Antibody Fv variants against a Rhodobacterales DUF4864 protein

The target was a DUF4864 domain-containing protein from Rhodobacterales: MRLIPALLLTLTLALPRPVWAEPEAVKQVIRDQIAAFQVDDFTTAFGYATDKIQGLFGTPQNFGQMVQRGYPMVWRPTALTFLSTKDHPGGVVQSIEVQDRKGRRYVLDYLVLDTDAGWRIDGVFLRPPSDVGV

The starting Fv, numbered sequentially along each chain, was: VH: QVQLVQSGAEVKKPGASVKVSCKAFGYDFSSYYIHWVRQAPGQGLEWVGWIYPYNGETNYAQKFQGRVTMTRDTSISTAYMELSRLRSDDTAVYYCARLEYFTQSLDIWGQGTMVTVSS VL: DIQMTQSPSSVSASVGDRVTIACRASESFIPILNWYQQRPGKAPQLLIYAFDFLASGVPSRFSGSGSGTDFTLTINSLQPEDFATYYCQQSSTGRLTFGGGTKLEIK

A model of the two together, with the target as the first chain:
Amino acid sequence: MRLIPALLLTLTLALPRPVWAEPEAVKQVIRDQIAAFQVDDFTTAFGYATDKIQGLFGTPQNFGQMVQRGYPMVWRPTALTFLSTKDHPGGVVQSIEVQDRKGRRYVLDYLVLDTDAGWRIDGVFLRPPSDVGV
Amino acid sequence: QVQLVQSGAEVKKPGASVKVSCKAFGYDFSSYYIHWVRQAPGQGLEWVGWIYPYNGETNYAQKFQGRVTMTRDTSISTAYMELSRLRSDDTAVYYCARLEYFTQSLDIWGQGTMVTVSS
Amino acid sequence: DIQMTQSPSSVSASVGDRVTIACRASESFIPILNWYQQRPGKAPQLLIYAFDFLASGVPSRFSGSGSGTDFTLTINSLQPEDFATYYCQQSSTGRLTFGGGTKLEIK
């Protein structure tokens, strides 16, 4: 008896379920970047960004200052909730809700790509909480 | 080279429709929002809306709701904007532009398409 | 919707001058502010992104500043190619809003 039948059975049992394969890894990258922001570790936070984002801002310090200035709700959130996950070429769009220190809520769409270096954040889009209702 | 190339100038009568095309080159068309912006002669820039080519999702400025339709054909990397029930104040240059998602900036612009609405 | 007010609507200046263009938002917070240059008869081009980062190929005589609701574009030592119209732009709520534009004319 050859190992070929066992290899075929192993391959069949190992078939991927791509719809669900990445959600926790993507969420963890977002948690880890926000955790880095919470302690002003902009070097670590910058490392979770793609080469494109790193090229736009040049240094972790420039990136950190831009985030403090334009995205303070992800620099110092008081709450974080993961919402929907949508397919995107090469990755996913992960929606999150964050709360700031004044209790205001924000919905953001994170574009997260599956790169050779692992999952990396390639974009953040601030969505209006009430845009759909208007 | 990364670029957006638009269809040629159109002359239309009031009440007609116009469909402008925007073909992308040199990048992954599905991965970037396409915005449409118009500019009436001698006037400023006015946002019309966006399409996300990956899934076809759209968002229109309230002024154009009910008159504008944005579509795409990912097989030919082309976005479209159709404006119906044209009136003379729709005379403008219509631009397509690619959104850089993180900075929310329009980093690549088409050359523009002049649409003239006259009786 | 957020309104973006640019001032002045036009300015006349000479080559070598320093010019400052202002952009003011109607709301107290702008997540990202960008600037565009439009030369006569051309499409707009990205000039400055994310408040003060220069787009590729933009000379260092251009600078952006400001935060919150008040932003400025400064051009040091004007060159002949800088005579154009300048627009600020914000994106909040997924919608783009442009300022009314500032036309920079040769004196």

All structures and binding outcomes described here were predicted by computation, not measured.

Round 1 combined H:Y52H and H:E100L in the heavy chain with L:F29H and L:G94L in the light chain, and was strongly disfavored by the calculation. In the parent, H:Tyr52 hydrogen-bonded to His88 (target residues carry no prefix), H:Glu100 formed a salt bridge with Lys52, and L:Phe29 lay against Pro72 and Met73. The variant could not be placed reliably, and no single mutation could be blamed. The starting design remained the parent.

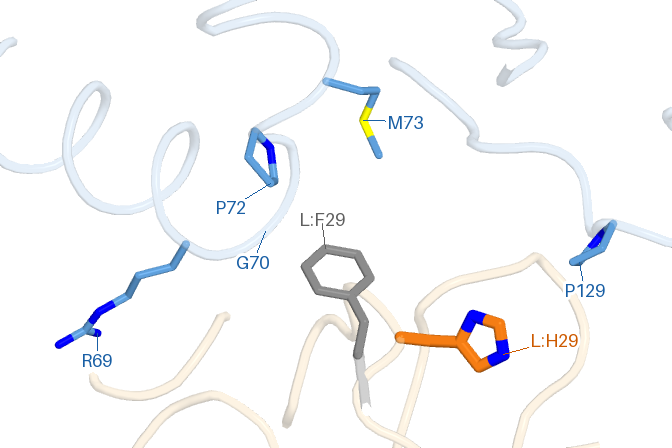
L:F29H near Pro72 and Met73, with the old side chain gray, the new one orange and target residues blue. Each close-up shows one of several predicted models, with close polar atoms joined by dashes; the text counts only contacts that most of the models share.

Round 2, L:S92L, made no appreciable difference and was not kept. Neither serine nor leucine held a contact with the target. Elsewhere, L:Ile32 and L:Ala50 gained Met66, while H:Tyr101 lost Phe125 and H:Phe102 lost Gly123, shifts that may have offset each other.

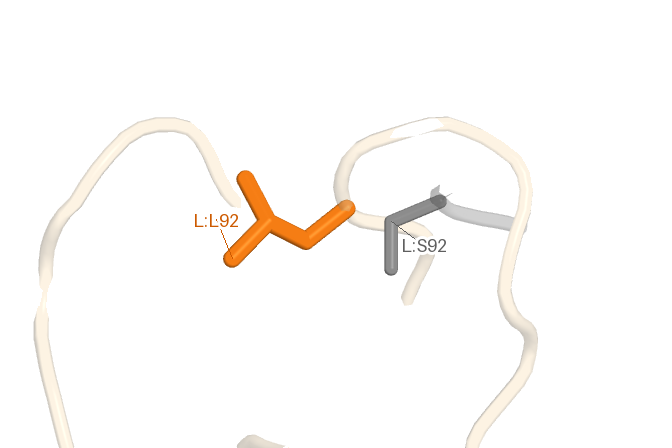
L:S92L, with no target residue close enough to draw.

The calculation strongly disfavored round 3, made up of L:F29V, L:P31G, L:I32L and L:G94L. The parent's CDR-L1 covered Gly70 through Met73, with L:Pro31 also reaching Leu126. Reshaping so much of this loop may have spoiled its fit, but there was no dependable model of the complex to confirm that.

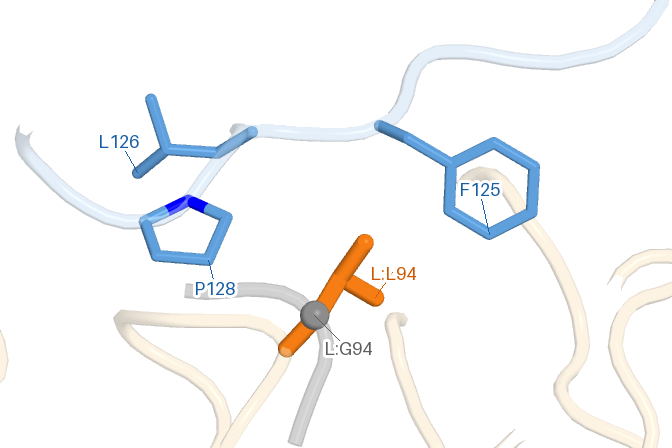
L:G94L beside Phe125, Leu126 and Pro128.

In round 4, L:P31Y was favored and became the parent. Proline had rested on Gly70 and Leu126, whereas tyrosine made no lasting contact. L:Ile30 took over Leu126 and L:Phe53 reached Met66, while L:Phe29 left Pro72 and Met73. The benefit may have come from releasing proline's constraint on the backbone and letting the loop resettle.

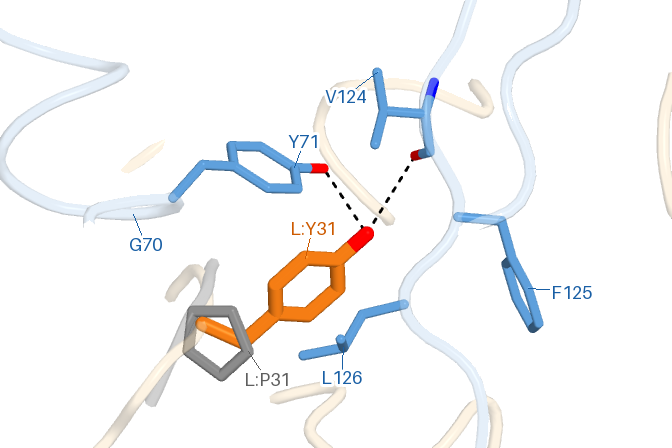
L:P31Y with Gly70, Tyr71 and Leu126.

Round 5 introduced H:Y32A, L:A50I, L:F51Q and L:T93Q, a set the calculation heavily disfavored. L:Phe51 had lain against Arg69 and Gly70, and glutamine held neither. The backbone hydrogen bond from L:Gly66 to Arg69 also disappeared. L:Ile50 touched Met66 where alanine had touched Phe57, and L:Gln93 kept Pro128. A loosened hold on Arg69 was a plausible cause, though it was not isolated.

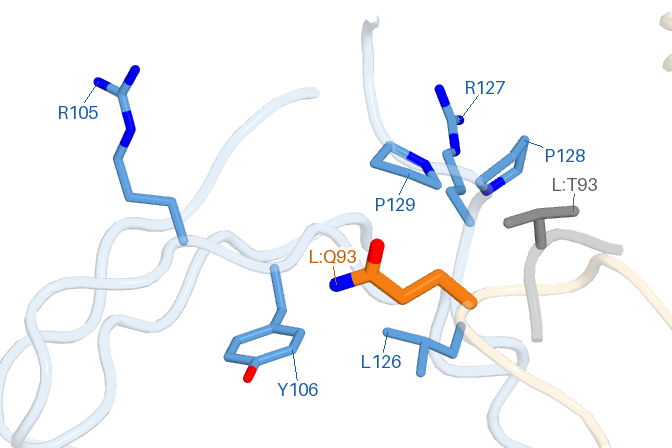
L:T93Q near Leu126, Arg127 and Pro128.

L:F53W, in round 6, was disfavored. Phenylalanine had fitted against Phe57, Asn62 and Met66 on the target's helices, and the bulkier indole lost Met66. L:Ile30 also lost Leu126, and H:Phe102 lost Gly123. New heavy-chain packing around Phe125 evidently did not compensate.

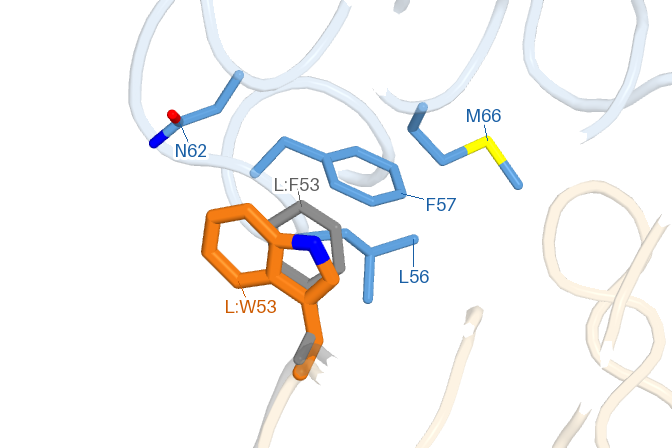
L:F53W among Leu56, Phe57, Asn62 and Met66.

Round 7 brought together L:Y31S, L:S92L and L:G94L, which the calculation favored, and all three were carried forward. Glycine had only grazed Phe125, but L:Leu94 packed against its ring, a suitable partner for an aliphatic side chain. The other two positions had no stable contact before or after, and L:Ile30 lost Leu126. The Phe125 contact was the most visible gain, but L:G94L was not tested alone and had also appeared in two strongly disfavored sets.

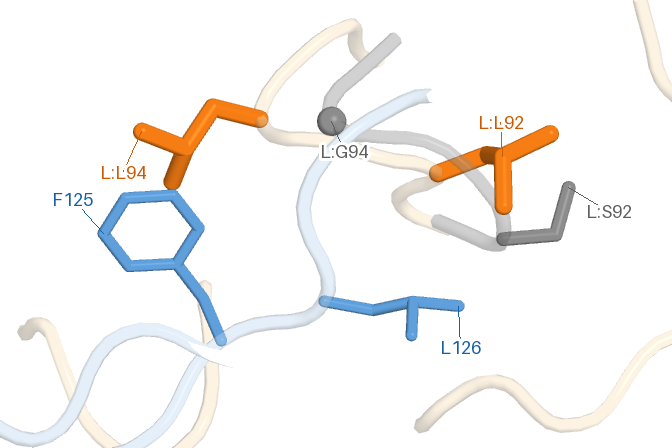
L:S92L and L:G94L with Phe125 and Leu126.

H:Y54R, L:I32R and L:L94Q were strongly disfavored in round 8. In the parent, H:Tyr54 covered Asp87, His88 and Pro89, L:Ile32 sat against Met66 and Tyr71, and L:Leu94 met Phe125. No reliable binding arrangement emerged for the variant. Charged or polar groups probably suited these packing sites poorly, since burying them costs their hydration.

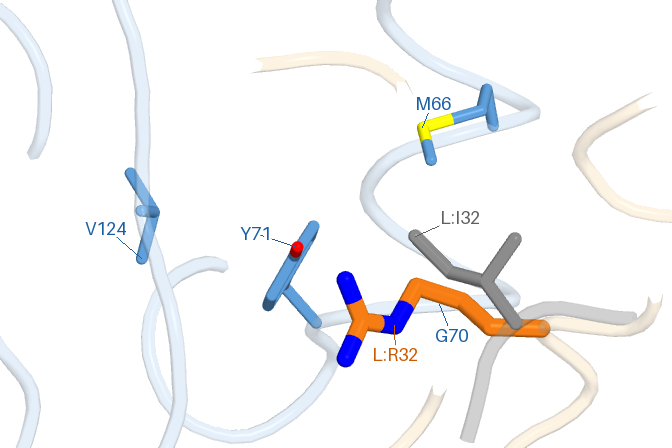
L:I32R laid onto the parent's pose, near Met66, Tyr71 and Val124.

In round 9, the single mutation L:F53L was disfavored by a wide margin. Leucine kept Phe57 but reached neither Asn62 nor Met66, although L:Phe51 picked up the latter. Hydrophobicity alone seemed insufficient here without the reach and flat face of the phenyl ring.

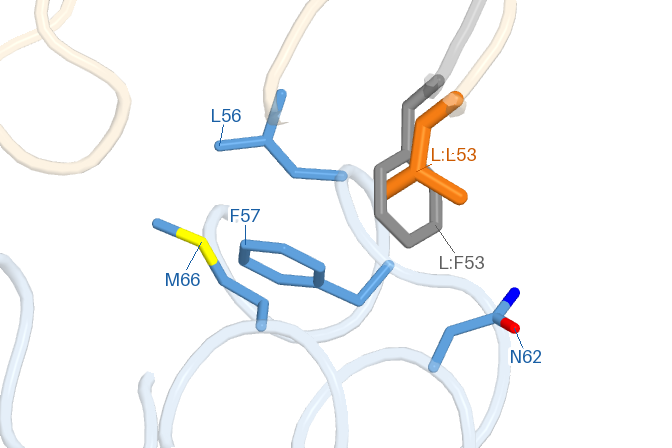
L:F53L beside Phe57, Asn62 and Met66.

Round 10 tried H:E57W, H:E100L, H:F102Q and L:F51E, and the calculation strongly disfavored the result. H:Phe102 had occupied a largely hydrophobic site lined by Ile53, Phe57, Phe63, Met66, Tyr71, Gly123 and Val124, an unlikely home for glutamine. The set also removed the carboxylate paired with Lys52 and the ring lying on Arg69 and Gly70. Any of these losses could have mattered, and the variant's placement was too uncertain to interpret.

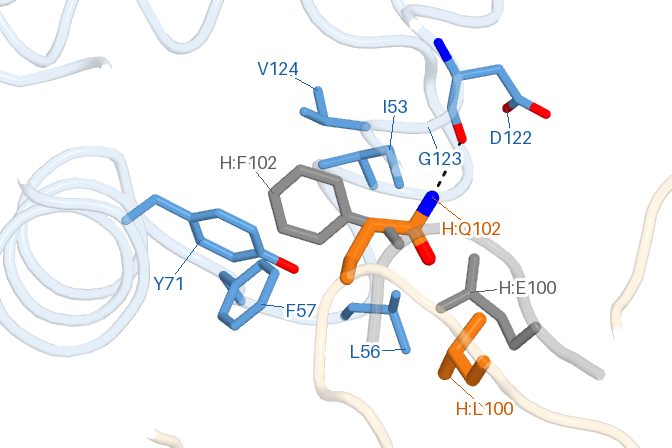
H:F102Q and H:E100L with Ile53, Leu56, Phe57, Tyr71 and Val124.

L:T93S was neutral in round 11, so the parent stood. Threonine touched Arg127 and Pro128, while serine kept only Pro128. The methyl group and the Arg127 contact therefore appeared to contribute little.

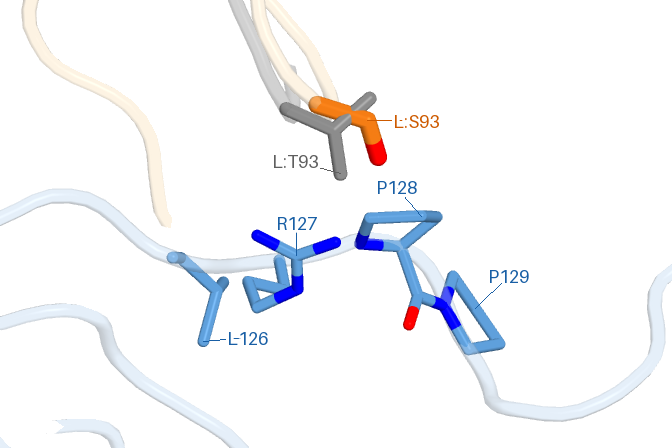
L:T93S next to Arg127 and Pro128.

The calculation neither favored nor disfavored H:Y32R in round 12, and it was not retained. Tyrosine had only brushed Lys52, and arginine put a second positive charge near it. The lack of a clear penalty suggested that these flexible side chains could stay hydrated at the edge of the interface.

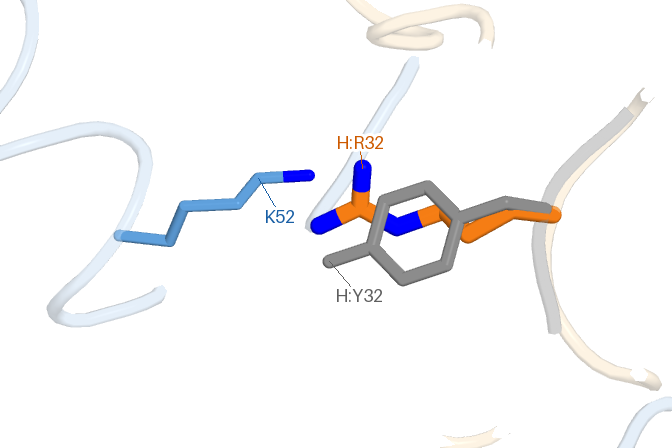
H:Y32R near Lys52.

Round 13, with H:Y52K, L:I30F and L:Y49M, was disfavored. L:Phe30 added Tyr106 and Leu126 to isoleucine's contacts with Pro72 and Met73. However, H:Lys52 lost both the hydrogen bond and the packing with His88, and L:Met49 still touched Leu56 but had no hydroxyl to bond to its backbone. H:Phe102 also lost Val124. These losses may have outweighed the extra nonpolar contact.

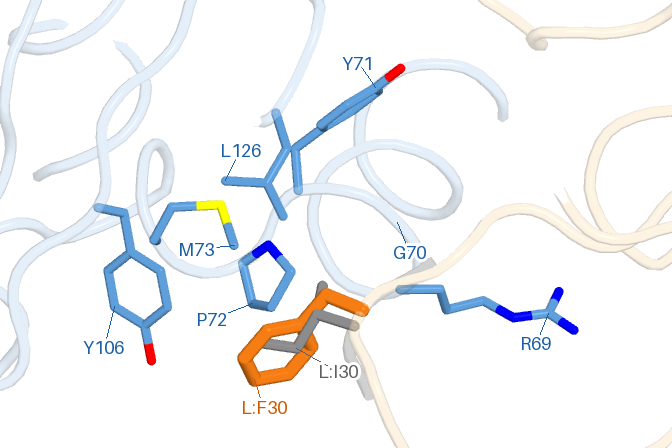
L:I30F with Pro72, Met73, Tyr106 and Leu126.

In round 14, the calculation disfavored L:F53M. Methionine retained Phe57 and Asn62 but missed Met66. The setback was smaller than with leucine, consistent with a longer side chain still reaching Asn62 without matching the shape of the ring.

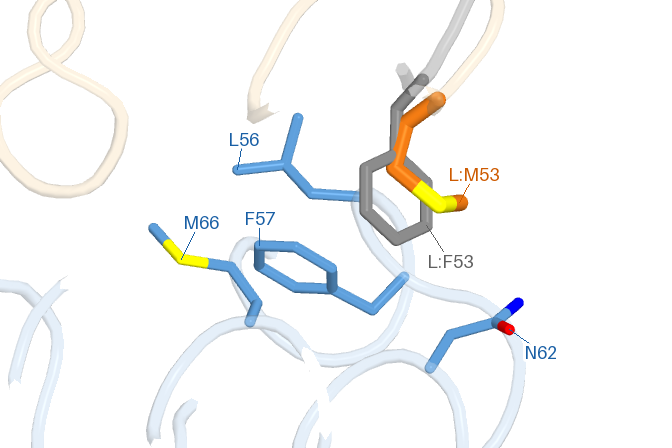
L:F53M near Phe57, Asn62 and Met66.

H:S31A was favored in round 15 and gave the new parent. Serine had made only glancing contact with His88 and Pro89, whereas alanine settled against Pro89. A methyl group plausibly suited the nonpolar proline ring better than a hydroxyl did.

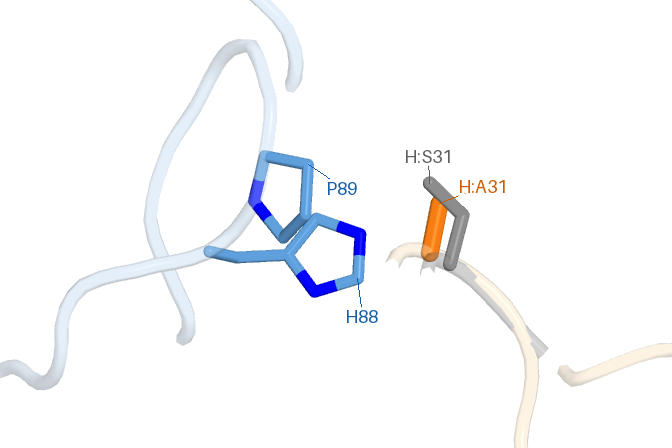
H:S31A beside His88 and Pro89.

Round 16 combined L:F29I, L:I30G, L:I32L and L:T93S and was strongly disfavored, with no trustworthy model of the complex. L:Phe29 had no persistent contact in this parent and L:T93S had been neutral alone, so suspicion fell on the other two mutations. Glycine removed the side chain covering Pro72 and Met73, and leucine changed the branching of the one against Met66 and Tyr71. Their effects could not be separated.

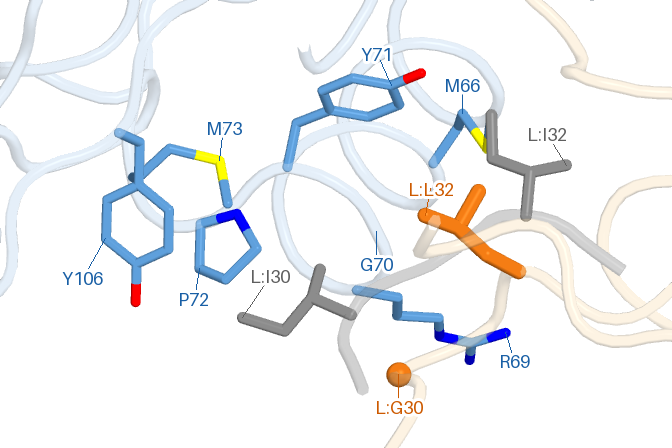
L:I32L and L:I30G with Met66, Tyr71, Pro72 and Met73.

In round 17, H:A31S, H:Y33H, H:Y101M and L:A55Q were favored together and kept. H:Met101 preserved tyrosine's packing on Leu111, Gly123 and Phe125 but not on Val124, whose backbone now hydrogen-bonded to H:Gln104. The slimmer methionine may have made room for that bond, though no variant isolated it. H:His33 and L:Gln55, like their predecessors, held no contact. The gain came even though the return to H:Ser31 loosened the Pro89 contact and L:Phe53 lost Met66, so neither contact appeared essential.

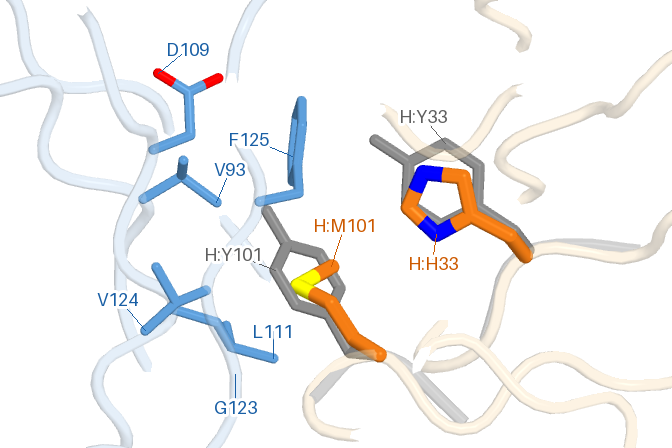
H:Y101M and H:Y33H with Leu111, Gly123, Val124 and Phe125.

The round 17 design was the best of the series and was strongly favored over the start, with a confidently predicted interface. It carried H:Y33H, H:Y101M, L:P31S, L:A55Q, L:S92L and L:G94L: VH: QVQLVQSGAEVKKPGASVKVSCKAFGYDFSSYHIHWVRQAPGQGLEWVGWIYPYNGETNYAQKFQGRVTMTRDTSISTAYMELSRLRSDDTAVYYCARLEMFTQSLDIWGQGTMVTVSS VL: DIQMTQSPSSVSASVGDRVTIACRASESFISILNWYQQRPGKAPQLLIYAFDFLQSGVPSRFSGSGSGTDFTLTINSLQPEDFATYYCQQSLTLRLTFGGGTKLEIK

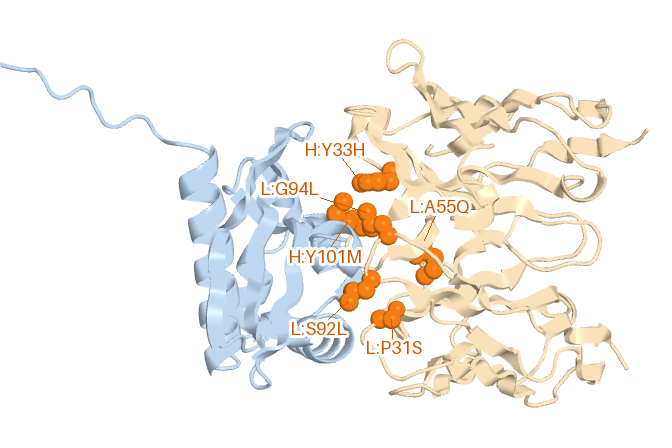
The whole final complex, with the target pale blue, the binder pale orange and side chains that differ from the start as orange spheres.

Overall, the predictions favored a binder with a closely fitted hydrophobic center. H:Phe102 sat between the target's helices and the strand bearing Gly123 and Val124, while L:Ile30 and L:Ile32 covered Met66 and Tyr71 through Met73, although these binder positions were only changed in combinations. The clearest single preference was for L:Phe53 against Phe57 and Asn62, where tryptophan, methionine and especially leucine were disfavored. Along the strands, the best design used nonpolar side chains, with H:Met101 and L:Leu94 on Phe125, and L:Leu92 both packing on Leu126 and sharing a backbone hydrogen bond with it. Alanine was preferred to serine at H:31, beside Pro89, when compared alone.

Around that center, the favored designs kept aromatic and acidic partners: H:Tyr52 and H:Tyr54 at His88, L:Tyr49 at the Leu56 backbone, H:Glu100 at Lys52, and L:Phe51 and L:Asp52 at Arg69, joined in the best design by H:Glu57 at Lys86. Positions H:32 and L:93 tolerated the single mutations tried. The predictions went against sets that put charged or polar groups on the packing sites, stripped CDR-L1 of its nonpolar side chains, or gave up the hydrogen bonds of H:Tyr52 and L:Tyr49.